How does an antibody hold on to a surface that is greasy in the middle and charged around the edges? That was the problem posed by the molybdopterin synthase sulfur carrier subunit from Aquificota. Its site mixed hydrophobic side chains with lysines and an acidic loop, and a polar group stripped of water generally needs a new partner.

Here is the target: MKVKVLYFSSLKDRIKKSQEVIDIKEKTTVGEFIKILKERYPELEKNFDNVMIAVNEEYASSDQVLKEGDTVAIIPPVSGG

And here is the antibody Fv we started from: VH: QVQLQQPGTDLVKPGASVKLSCKASGYSSTFVVIHWVKQRPGQGLEWIGNIWMDIGYSNQNEKFKNKATLTVDKSSSTAYMHLSSLTSEDSAVYYCAISVKKQKYWGQGTTLTVSS VL: DIVMTQSQKFMSTSVGDRVSVTCKASQNVVNFFAWYQQKPGQSPKALIYSANKRSSGVPDRFTGSGSGTDFTLTISDVQSEDLTEYFCEQSLSEPSTFGGGTKLEIK

Folding the sequences together gives this model.
């Protein structure tokens, strides 16, 4: 199944893409998807440890199962609070 | 219910700049994405770009990279589009639309007229 | 850019009929695809998102189908208020792009 991933700020700059489509197995969780991204970009492993994940504009837990056509936003920490 | 408020019209002279606004209300999602779309008769609908209200990150159609600048004011839930160096080709209806849980809600649009 | 083609600019139909509006994408857009309705002087209204999911408040007579490159909006039991213009959109790749529109007309 296919999902779209969005990259922001430092991740976007280092990956050189704002977005991409990734083919994954059905019933892949958000946590498993992050592992796939770490394998795809091993130089960014620690960057992917420190992100918030949104699926279709909502916060997602690592246990959430992804669906065909989901948009997964990888949001690095922003300063402030 | 989700609502987007845009000014109805604006009349400006060639060479000027304008800042169009889009105030969003009635949403409850954590992240809000505001899209901007241009509509001219005979040109159809053109996506200008989007902006994530919560983080201020934007993406733009390369066609508009030197024409439009997208910003947000999170405290007022308002997105802005600044259009510079206006020509008659910028005369159009400009819509904002909000993406919430994959669904799009459209504002009523601002009719911009660029005329000497 | 991904080109969205609505090959029929005008379609004639009657109240009570079943009509299908088609849209072809120049590349596979998966299900990152939507249908909109636009009445004269009004903003677009979302009908279908994710290729086949009906937006909130949209009557059951509107059905989206297809995936990849070939998409169809079907209107069963056409009503007089449905005799207006319909646009497709892909949102897989930036820039998002729209079809040229299809106007449904009486008769």
């Amino acid at each position: 199944m296919k999902v779209k991933v969005l990259y922001f700020s430092s991740l976007k700059d280092r990956i050189k893409k704002s977005q991409e489509v990734i083919d994954i197995k059905e019933k892949t969780t958000v946590g498993e998807f992050i592992k796939i991204l770490k394998e795809r970009y091993p130089e960014l492993e620690k960057n992917f440890d420190n992100v918030m994940i949104a699926v279709n504009e909502e916060y997602a837990s690592s246990d959430q199962v992804l669906k065909e056509g989901d948009t997964v936003a990888i949001i690095p920490p922003v300063s402030g609070g | 219910q989700v609502q987007l408020q845009q000014p109805g019209t604006d009349l400006v002279k060639p060479g000027a700049s304008v800042k169009l606004s889009c105030k969003a209300s009635g949403y409850s999602s954590t992240f809000v994405v505001i899209h901007w779309v241009k509509q001219r008769p005979g040109q159809g609908l053109e996506w200008i770009g989007n902006i994530w209200m919560d983080i201020g990150y934007s993406n733009q159609n390369e066609k508009f990279k030197n024409k439009a600048t997208l910003t947000v004011d999170k405290s007022s839930s308002t997105a802005y589009m600044h259009l510079s160096s206006l020509t008659s080709e910028d005369s159009a209806v400009y819509y904002c639309a909000i993406s919430v849980k994959k669904q799009k809600y459209w504002g009523q649009g601002t009719t911009l007229t660029v005329s000497s | 850019d991904i080109v969205m083609t609505q090959s029929q600019k005008f379609m004639s139909t009657s109240v009570g009929d079943r009509v299908s509006v088609t849209c072809k994408a120049s590349q596979n857009v998966v299900n990152f695809f939507a249908w909109y309705q636009q009445k004269p002087g009004q903003s677009p209204k979302a009908l279908i998102y994710s290729a086949n999911k009906r937006s909130s408040g949209v009557p059951d007579r509107f059905t989206g189908s297809g995936s990849g490159t070939d998409f169809t909006l079907t209107i069963s039991d056409v009503q007089s208020e449905d005799l207006t213009e319909y646009f497709c959109e892909q949102s897989l790749s930036e820039p998002s792009t729209f079809g040229g529109g299809t106007k449904l007309e009486i008769k």

The structures I will describe came from models, and the effects on binding were predicted from those modelled interfaces, with nothing measured. Numbering runs sequentially along each chain. Antibody residues carry the label VH or VL, and unlabelled residues belong to the target.

At the outset, VH CDR-H1 lay against Glu57 and Tyr59, CDR-H2 covered Leu6 and Phe8, and CDR-H3 reached Asn56 and Gly69. VL met the strands bearing Lys4 and Gln19. In each round, a script made substitutions in the best design so far, the incumbent.

We began in CDR-H2. With VH p.Asn59Thr, predicted binding held about steady. The asparagine had only grazed Lys12 and Ser18, and threonine made no lasting contact, so there was probably little to lose. The starting design stayed.

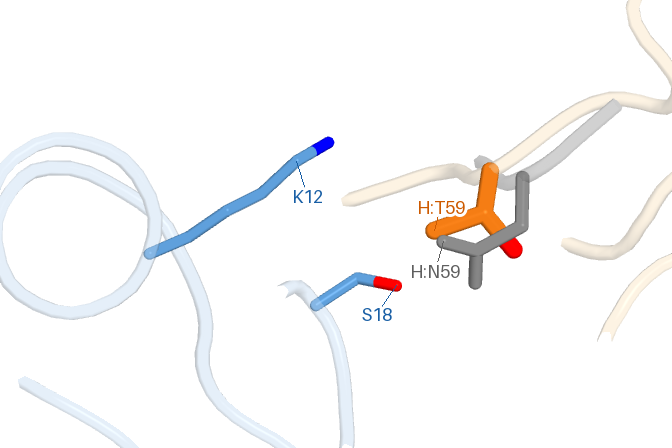
VH p.Asn59Thr near target Lys12 and Ser18, with the old side chain gray, the new one orange and target residues blue. Only one of the repeated predictions is pictured each time, with dashes for its possible hydrogen bonds; only those that persist from model to model count as bonds in the text.

As a variant of the incumbent, VH p.Trp52Arg was predicted to be a far weaker binder, and was dropped. This CDR-H2 tryptophan had rested on Leu6, Phe8 and Ala73. Arginine yielded no reliable pose, so I can only infer that a charge suited this hydrophobic patch poorly.

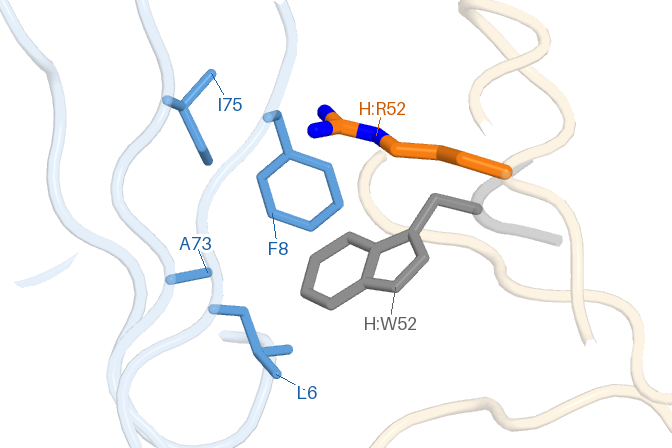
VH p.Trp52Arg with target Leu6, Phe8, Ala73 and Ile75.

Under VH p.Ser99Glu in CDR-H3 and VL p.Ser96Tyr in CDR-L3, predicted affinity went up, and the pair entered the incumbent. VH Glu99 packed against Glu57, which serine had only brushed, although this brought like charges together. VL Tyr96 just reached Lys4 and Gln19, where serine had made no steady contact, and VH Asn59 gained a hydrogen bond to Lys12. Better filling of the interface may have helped, but neither substitution could take the credit alone.

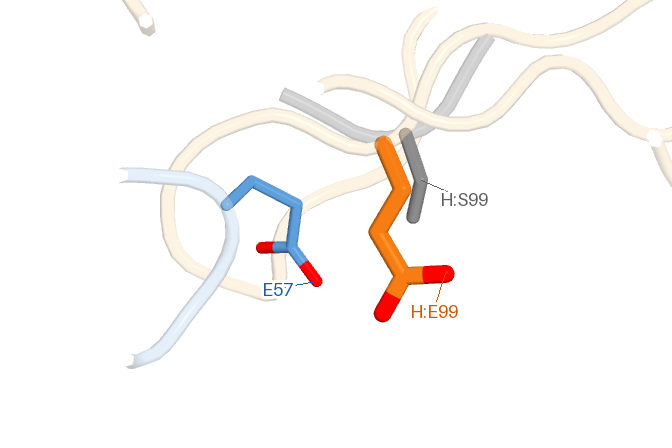
VH p.Ser99Glu beside target Glu57.

With VH p.Thr30Asp and VH p.Phe31Leu in CDR-H1, modelled binding hardly moved, and neither was kept. The aspartate still held Tyr59, but traded a backbone bond with Glu57 for one with Glu58, close to that residue's negative charge. Leucine gave up the ring's contacts with Phe8, Ala54, Ala73 and Ile75 while keeping its backbone bond to Glu57. New contacts from VH Ser29 and VH Trp52 to Glu57 may have compensated.

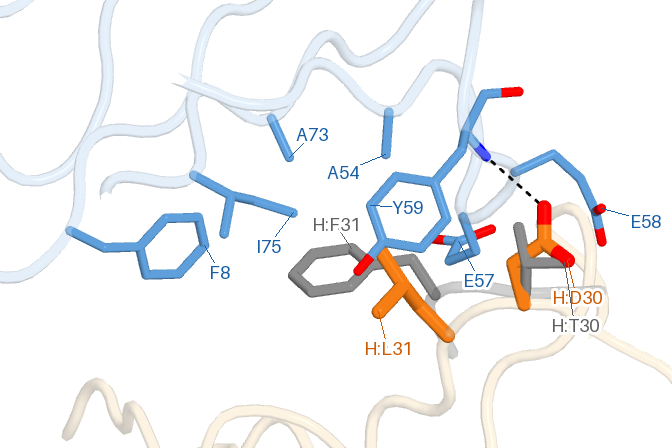
VH p.Thr30Asp and VH p.Phe31Leu with target residues including Phe8, Glu57, Glu58 and Tyr59.

The variant carrying VH p.Trp52Ile and VL p.Tyr96Ile was a much weaker binder in the model, and was discarded. VH Ile52 kept Phe8 but lost Leu6, and VL Ile96 lost the light touch on Lys4 and Gln19. New bonds from VH Ser29 and VH Tyr57 to the target backbone did not rescue it. Perhaps isoleucine was too small to span the hydrophobic patch, though this round could not separate the substitutions.

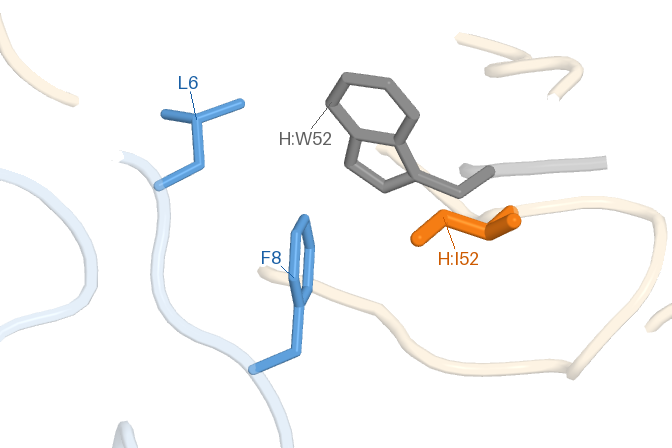
VH p.Trp52Ile with target Leu6 and Phe8.

Under VH p.Ser29Lys in CDR-H1 and VH p.Ile55Leu in CDR-H2, computed affinity stayed about level, leaving the incumbent in place. Serine had packed on Glu57 and hydrogen-bonded to Glu58, whereas lysine merely skimmed Glu58 despite its opposite charge. Leucine shifted from Phe8 and Val78 to Ile75, plausibly an even hydrophobic exchange, and VH Trp52 slipped off Leu6.

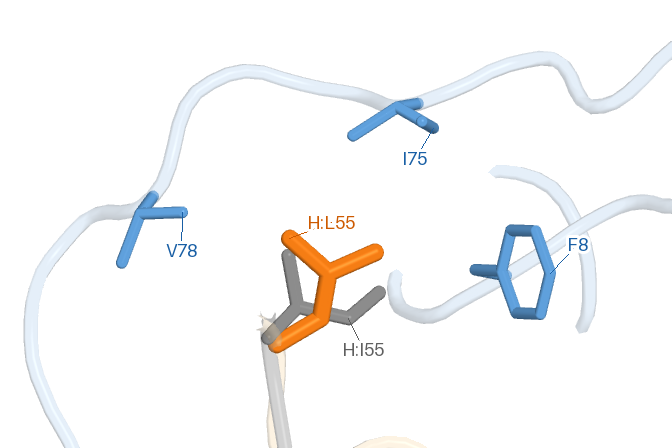
VH p.Ile55Leu with target Phe8, Ile75 and Val78.

With VH p.Asn59Asp, predicted binding was essentially unchanged, so asparagine stayed. Its hydrogen bond to Lys12 had become a salt bridge. That sounds like an upgrade, but desolvating a carboxylate can cost as much as the pairing returns.

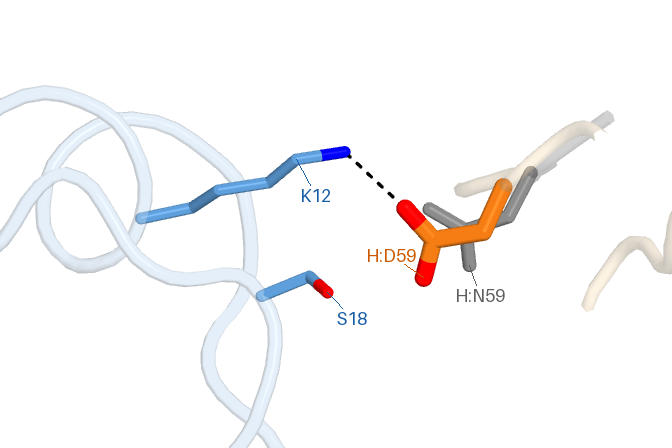
VH p.Asn59Asp with target Lys12 and Ser18.

As a variant of the incumbent, VH p.Phe31Tyr was a weaker predicted binder, and was rejected. Tyrosine still touched Ala54, Tyr59 and Ile75, but lost Phe8, Ala73 and the backbone bond to Glu57, while VH Thr30 stopped packing on Tyr59. Remember that leucine had shed packing too, yet kept that bond. I suspect the added hydroxyl pushed the loop out of register.

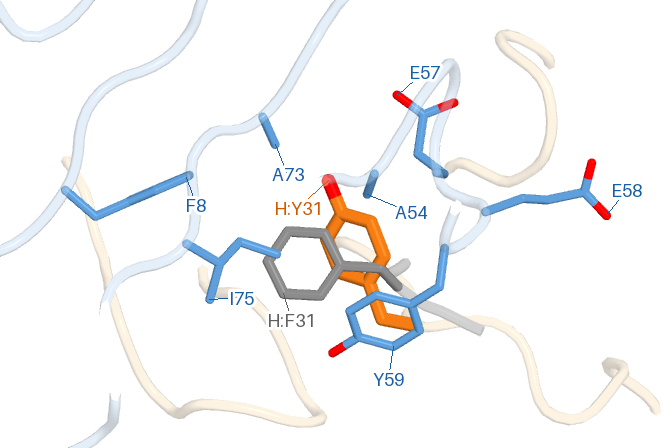
VH p.Phe31Tyr with target residues including Phe8, Ala54, Glu57, Tyr59 and Ala73.

Under VH p.Asp54Trp in CDR-H2 and VL p.Phe32Gln in CDR-L1, expected affinity held about steady, and we moved on without them. Tryptophan forfeited the aspartate's hydrogen bond to Tyr59 and found no stable partner. Glutamine replaced packing on Lys4 and Gly69 with hydrogen bonds to Thr71 and the Gly69 backbone. VH Lys102 lost its own bond to Gly69 and VH Tyr57 gained one to Ser9, so the trades may have cancelled.

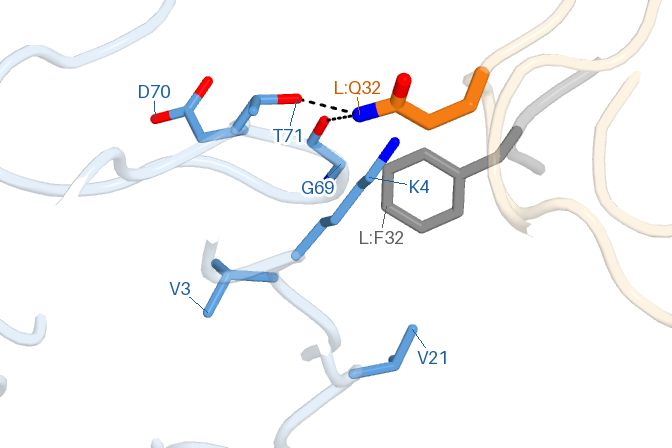
VL p.Phe32Gln with target residues including Lys4, Gly69 and Thr71.

With VH p.Tyr57Phe in CDR-H2, modelled binding stayed much the same, and so did the incumbent. The ring still lay on Phe8 and Ser9 and now also met Pro76, suggesting that the hydroxyl had contributed little.

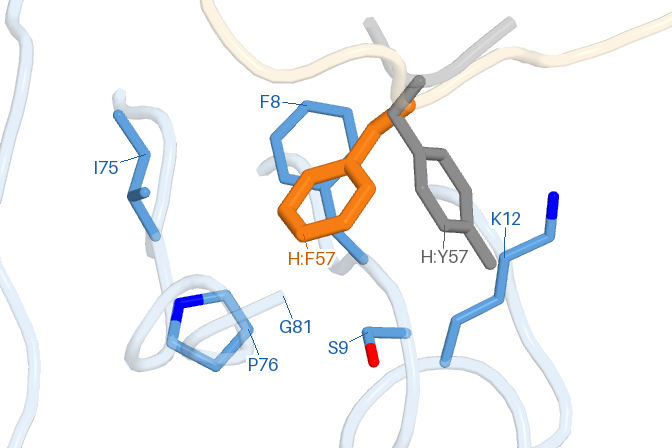
VH p.Tyr57Phe with target residues including Phe8, Ser9 and Pro76.

The CDR-H3 variant VH p.Lys101Gly was predicted to bind more weakly, and was set aside. Its backbone bond to Glu57 survived, but packing on Glu58 vanished. Removing a positive charge near the acidic loop could have hurt, as could glycine's extra flexibility.

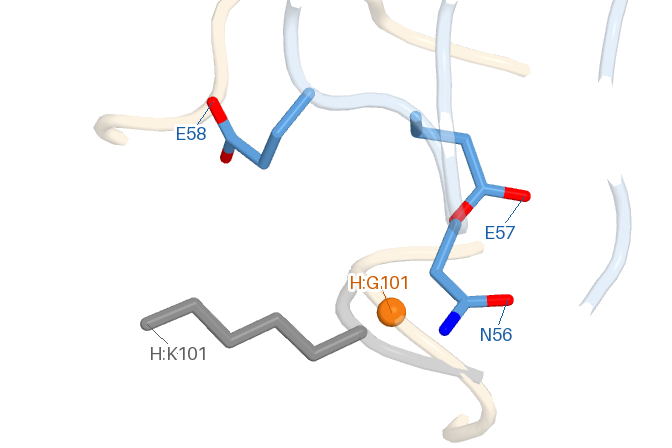
VH p.Lys101Gly with target Asn56, Glu57 and Glu58.

Under VH p.Glu99His and VL p.Phe32Trp, predicted affinity barely shifted, and neither was adopted. Histidine replaced the like-charge encounter with a hydrogen bond to Glu57. Tryptophan kept Lys4 and Gly69, added Val3 and bonded to Thr71. VH Lys102 also gained a salt bridge to Asp70, while VL Glu94 left Gln19. These richer contacts did not explain the flat result.

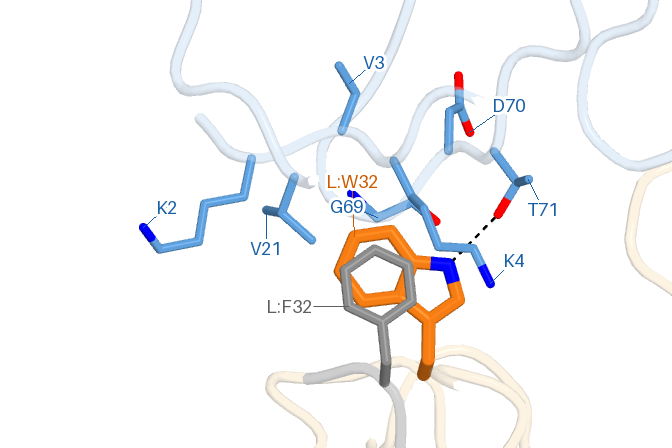
VL p.Phe32Trp with target residues including Val3, Lys4, Gly69 and Thr71.

With VL p.Tyr96Ile alone, computed binding held about steady, and tyrosine remained. Its slight contacts with Lys4 and Gln19 disappeared, as did the bond from VH Asn59 to Lys12. This pointed to VH p.Trp52Ile, alone or in combination, as the source of the earlier large loss.

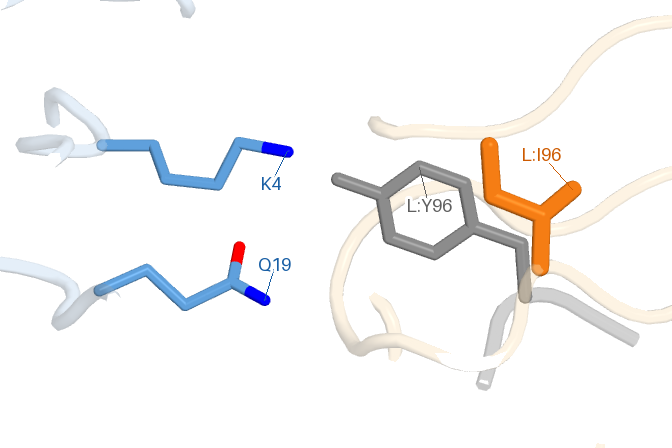
VL p.Tyr96Ile with target Lys4 and Gln19.

As a variant of the incumbent, VL p.Ser91Asp in CDR-L3 was predicted to be about equally effective, and was not retained. Both residues bonded to Lys4 through their backbone, which presumably made the side chain unimportant.

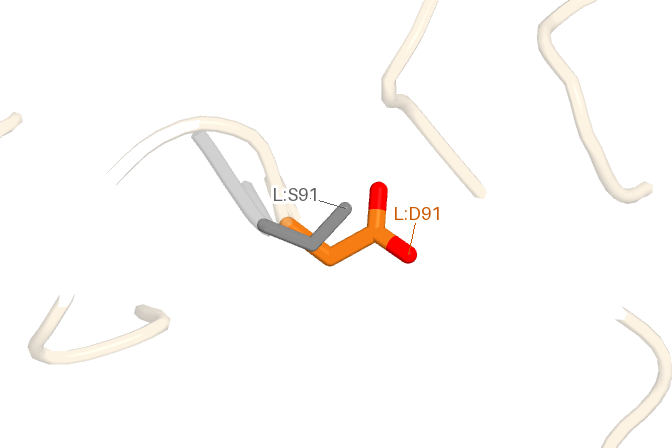
VL p.Ser91Asp, with no target residue near enough to be drawn.

Under VH p.Ser29Ile and VH p.Ile55Leu, modelled affinity fell sharply, and the incumbent stood. Leucine again moved to Ile75, and isoleucine, like lysine before it, only skimmed Glu58. This time, however, VH Glu99 lost its packing on Glu57 and VH Lys102 its backbone bond there. Since the leucine had been tolerated alongside VH Lys29, I infer that the branched, hydrophobic VH Ile29 disturbed the grip on the acidic loop.

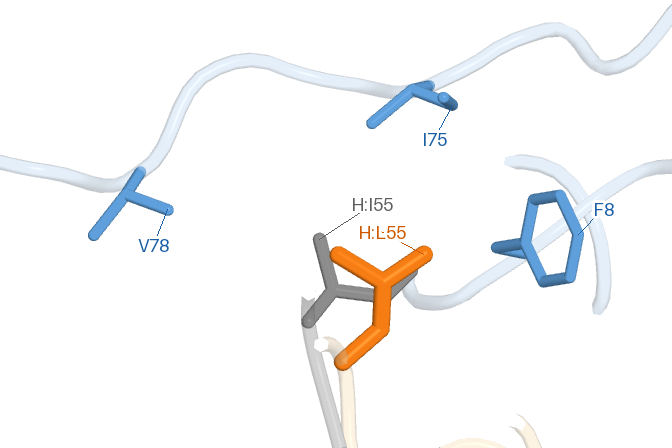
VH p.Ile55Leu with target Phe8, Ile75 and Val78.

With VH p.Thr30Asp and VH p.Lys102Gly, predicted binding weakened greatly, and both were dropped. The aspartate kept the backbone bond to Glu57, but lost the bond to Tyr59 and sat near the like charge of Glu58. Glycine abandoned the lysine's packing on Asn56 and its bonds to Glu57 and Gly69, and VH Glu99 came off Glu57 too. The aspartate had been tolerated in another pairing, making glycine the likelier cause.

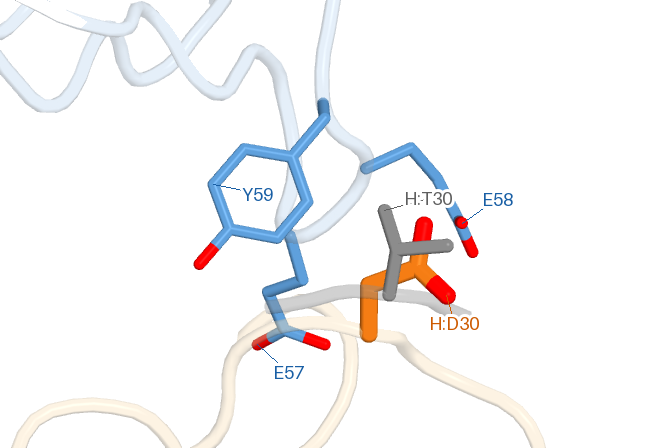
VH p.Thr30Asp with target Glu57, Glu58 and Tyr59.

The variant VH p.Tyr57Glu was a stronger predicted binder, and became the incumbent. Where tyrosine had simply packed on Phe8 and Ser9, glutamate kept Phe8, hydrogen-bonded to the backbone and side chain of Ser9, and formed a salt bridge with Lys12. Unlike VH Asp59, this carboxylate had a network of partners, which probably repaid its desolvation.

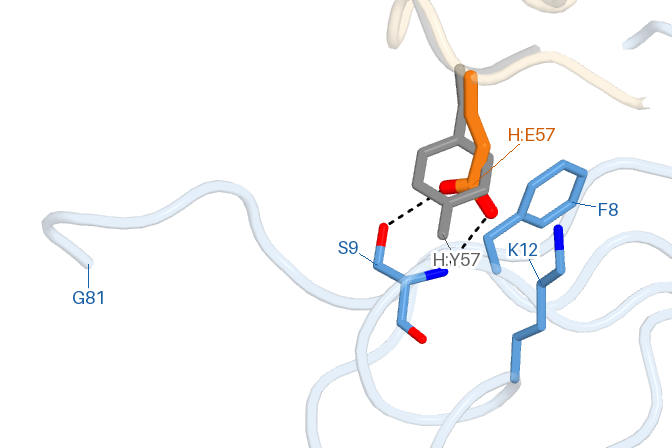
VH p.Tyr57Glu with target Phe8, Ser9, Lys12 and Gly81.

Under VH p.Trp52Tyr and VH p.Lys102Gln, predicted affinity rose, and both were carried forward. Tyrosine preserved aromatic packing on Leu6 and Phe8. Glutamine kept the lysine's contacts and added a hydrogen bond to Asn56, as an amide is well suited to do. VH Thr30, VH Phe31 and VH Asp54 gained contacts along the acidic loop, while VH Lys101 left Glu58 and VL Tyr96 lost a bond to Lys4. The gain could be assigned only to the pair.

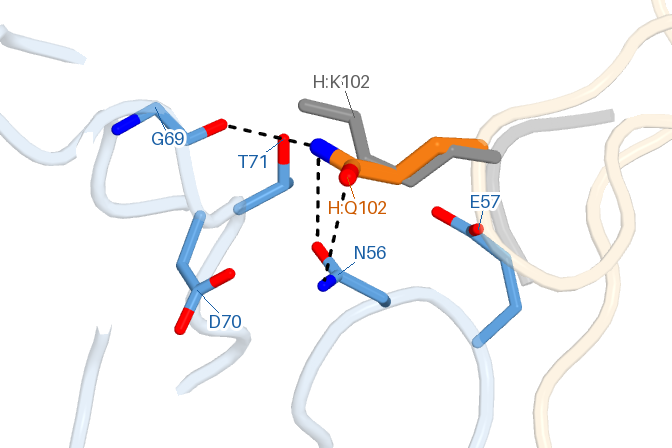
VH p.Lys102Gln with target residues including Asn56, Glu57 and Gly69.

That was the best design overall, with a confidently modelled interface and far better predicted binding than the start. It carried VH p.Trp52Tyr, VH p.Tyr57Glu, VH p.Ser99Glu, VH p.Lys102Gln and VL p.Ser96Tyr.

Here is its sequence: VH: QVQLQQPGTDLVKPGASVKLSCKASGYSSTFVVIHWVKQRPGQGLEWIGNIYMDIGESNQNEKFKNKATLTVDKSSSTAYMHLSSLTSEDSAVYYCAIEVKQQKYWGQGTTLTVSS VL: DIVMTQSQKFMSTSVGDRVSVTCKASQNVVNFFAWYQQKPGQSPKALIYSANKRSSGVPDRFTGSGSGTDFTLTISDVQSEDLTEYFCEQSLSEPYTFGGGTKLEIK

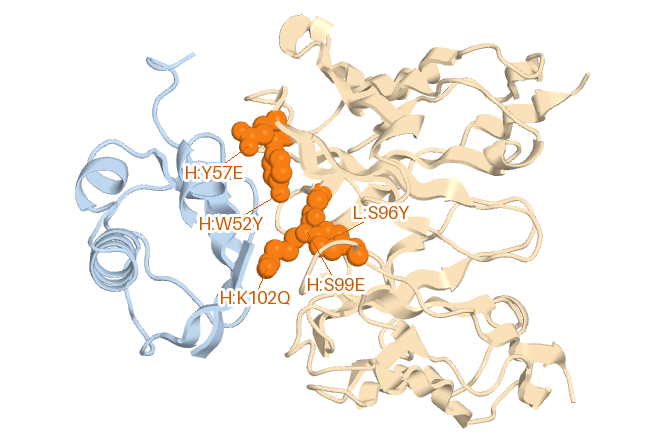
The final complex, with the target pale blue, the antibody pale orange and side chains that differ from the start as orange spheres.

So what did this target want? The predictions favored an aromatic ring at VH position 52 over Leu6 and Phe8, with phenylalanine at VH position 31 reaching the same hydrophobic face while its backbone paired with target Glu57. At the edge of that face, they favored glutamate at VH position 57, engaging Ser9 and Lys12 together. Around the acidic loop, they favored a polar residue at VH position 29, lysine at VH position 101, and a long polar side chain at VH position 102 spanning Asn56 and Gly69.

The VL positions tested were more forgiving. VH Glu99 and VL Tyr96 helped as a pair, but neither appeared irreplaceable, and an extra salt bridge did not guarantee a predicted gain. The things to avoid were arginine, and probably isoleucine, at VH position 52, tyrosine at VH position 31, probably isoleucine at VH position 29, and glycine at VH position 101 or, most likely, 102. Above all, the predictions favored keeping the hydrophobic face covered and the backbone bonds to target Glu57 intact.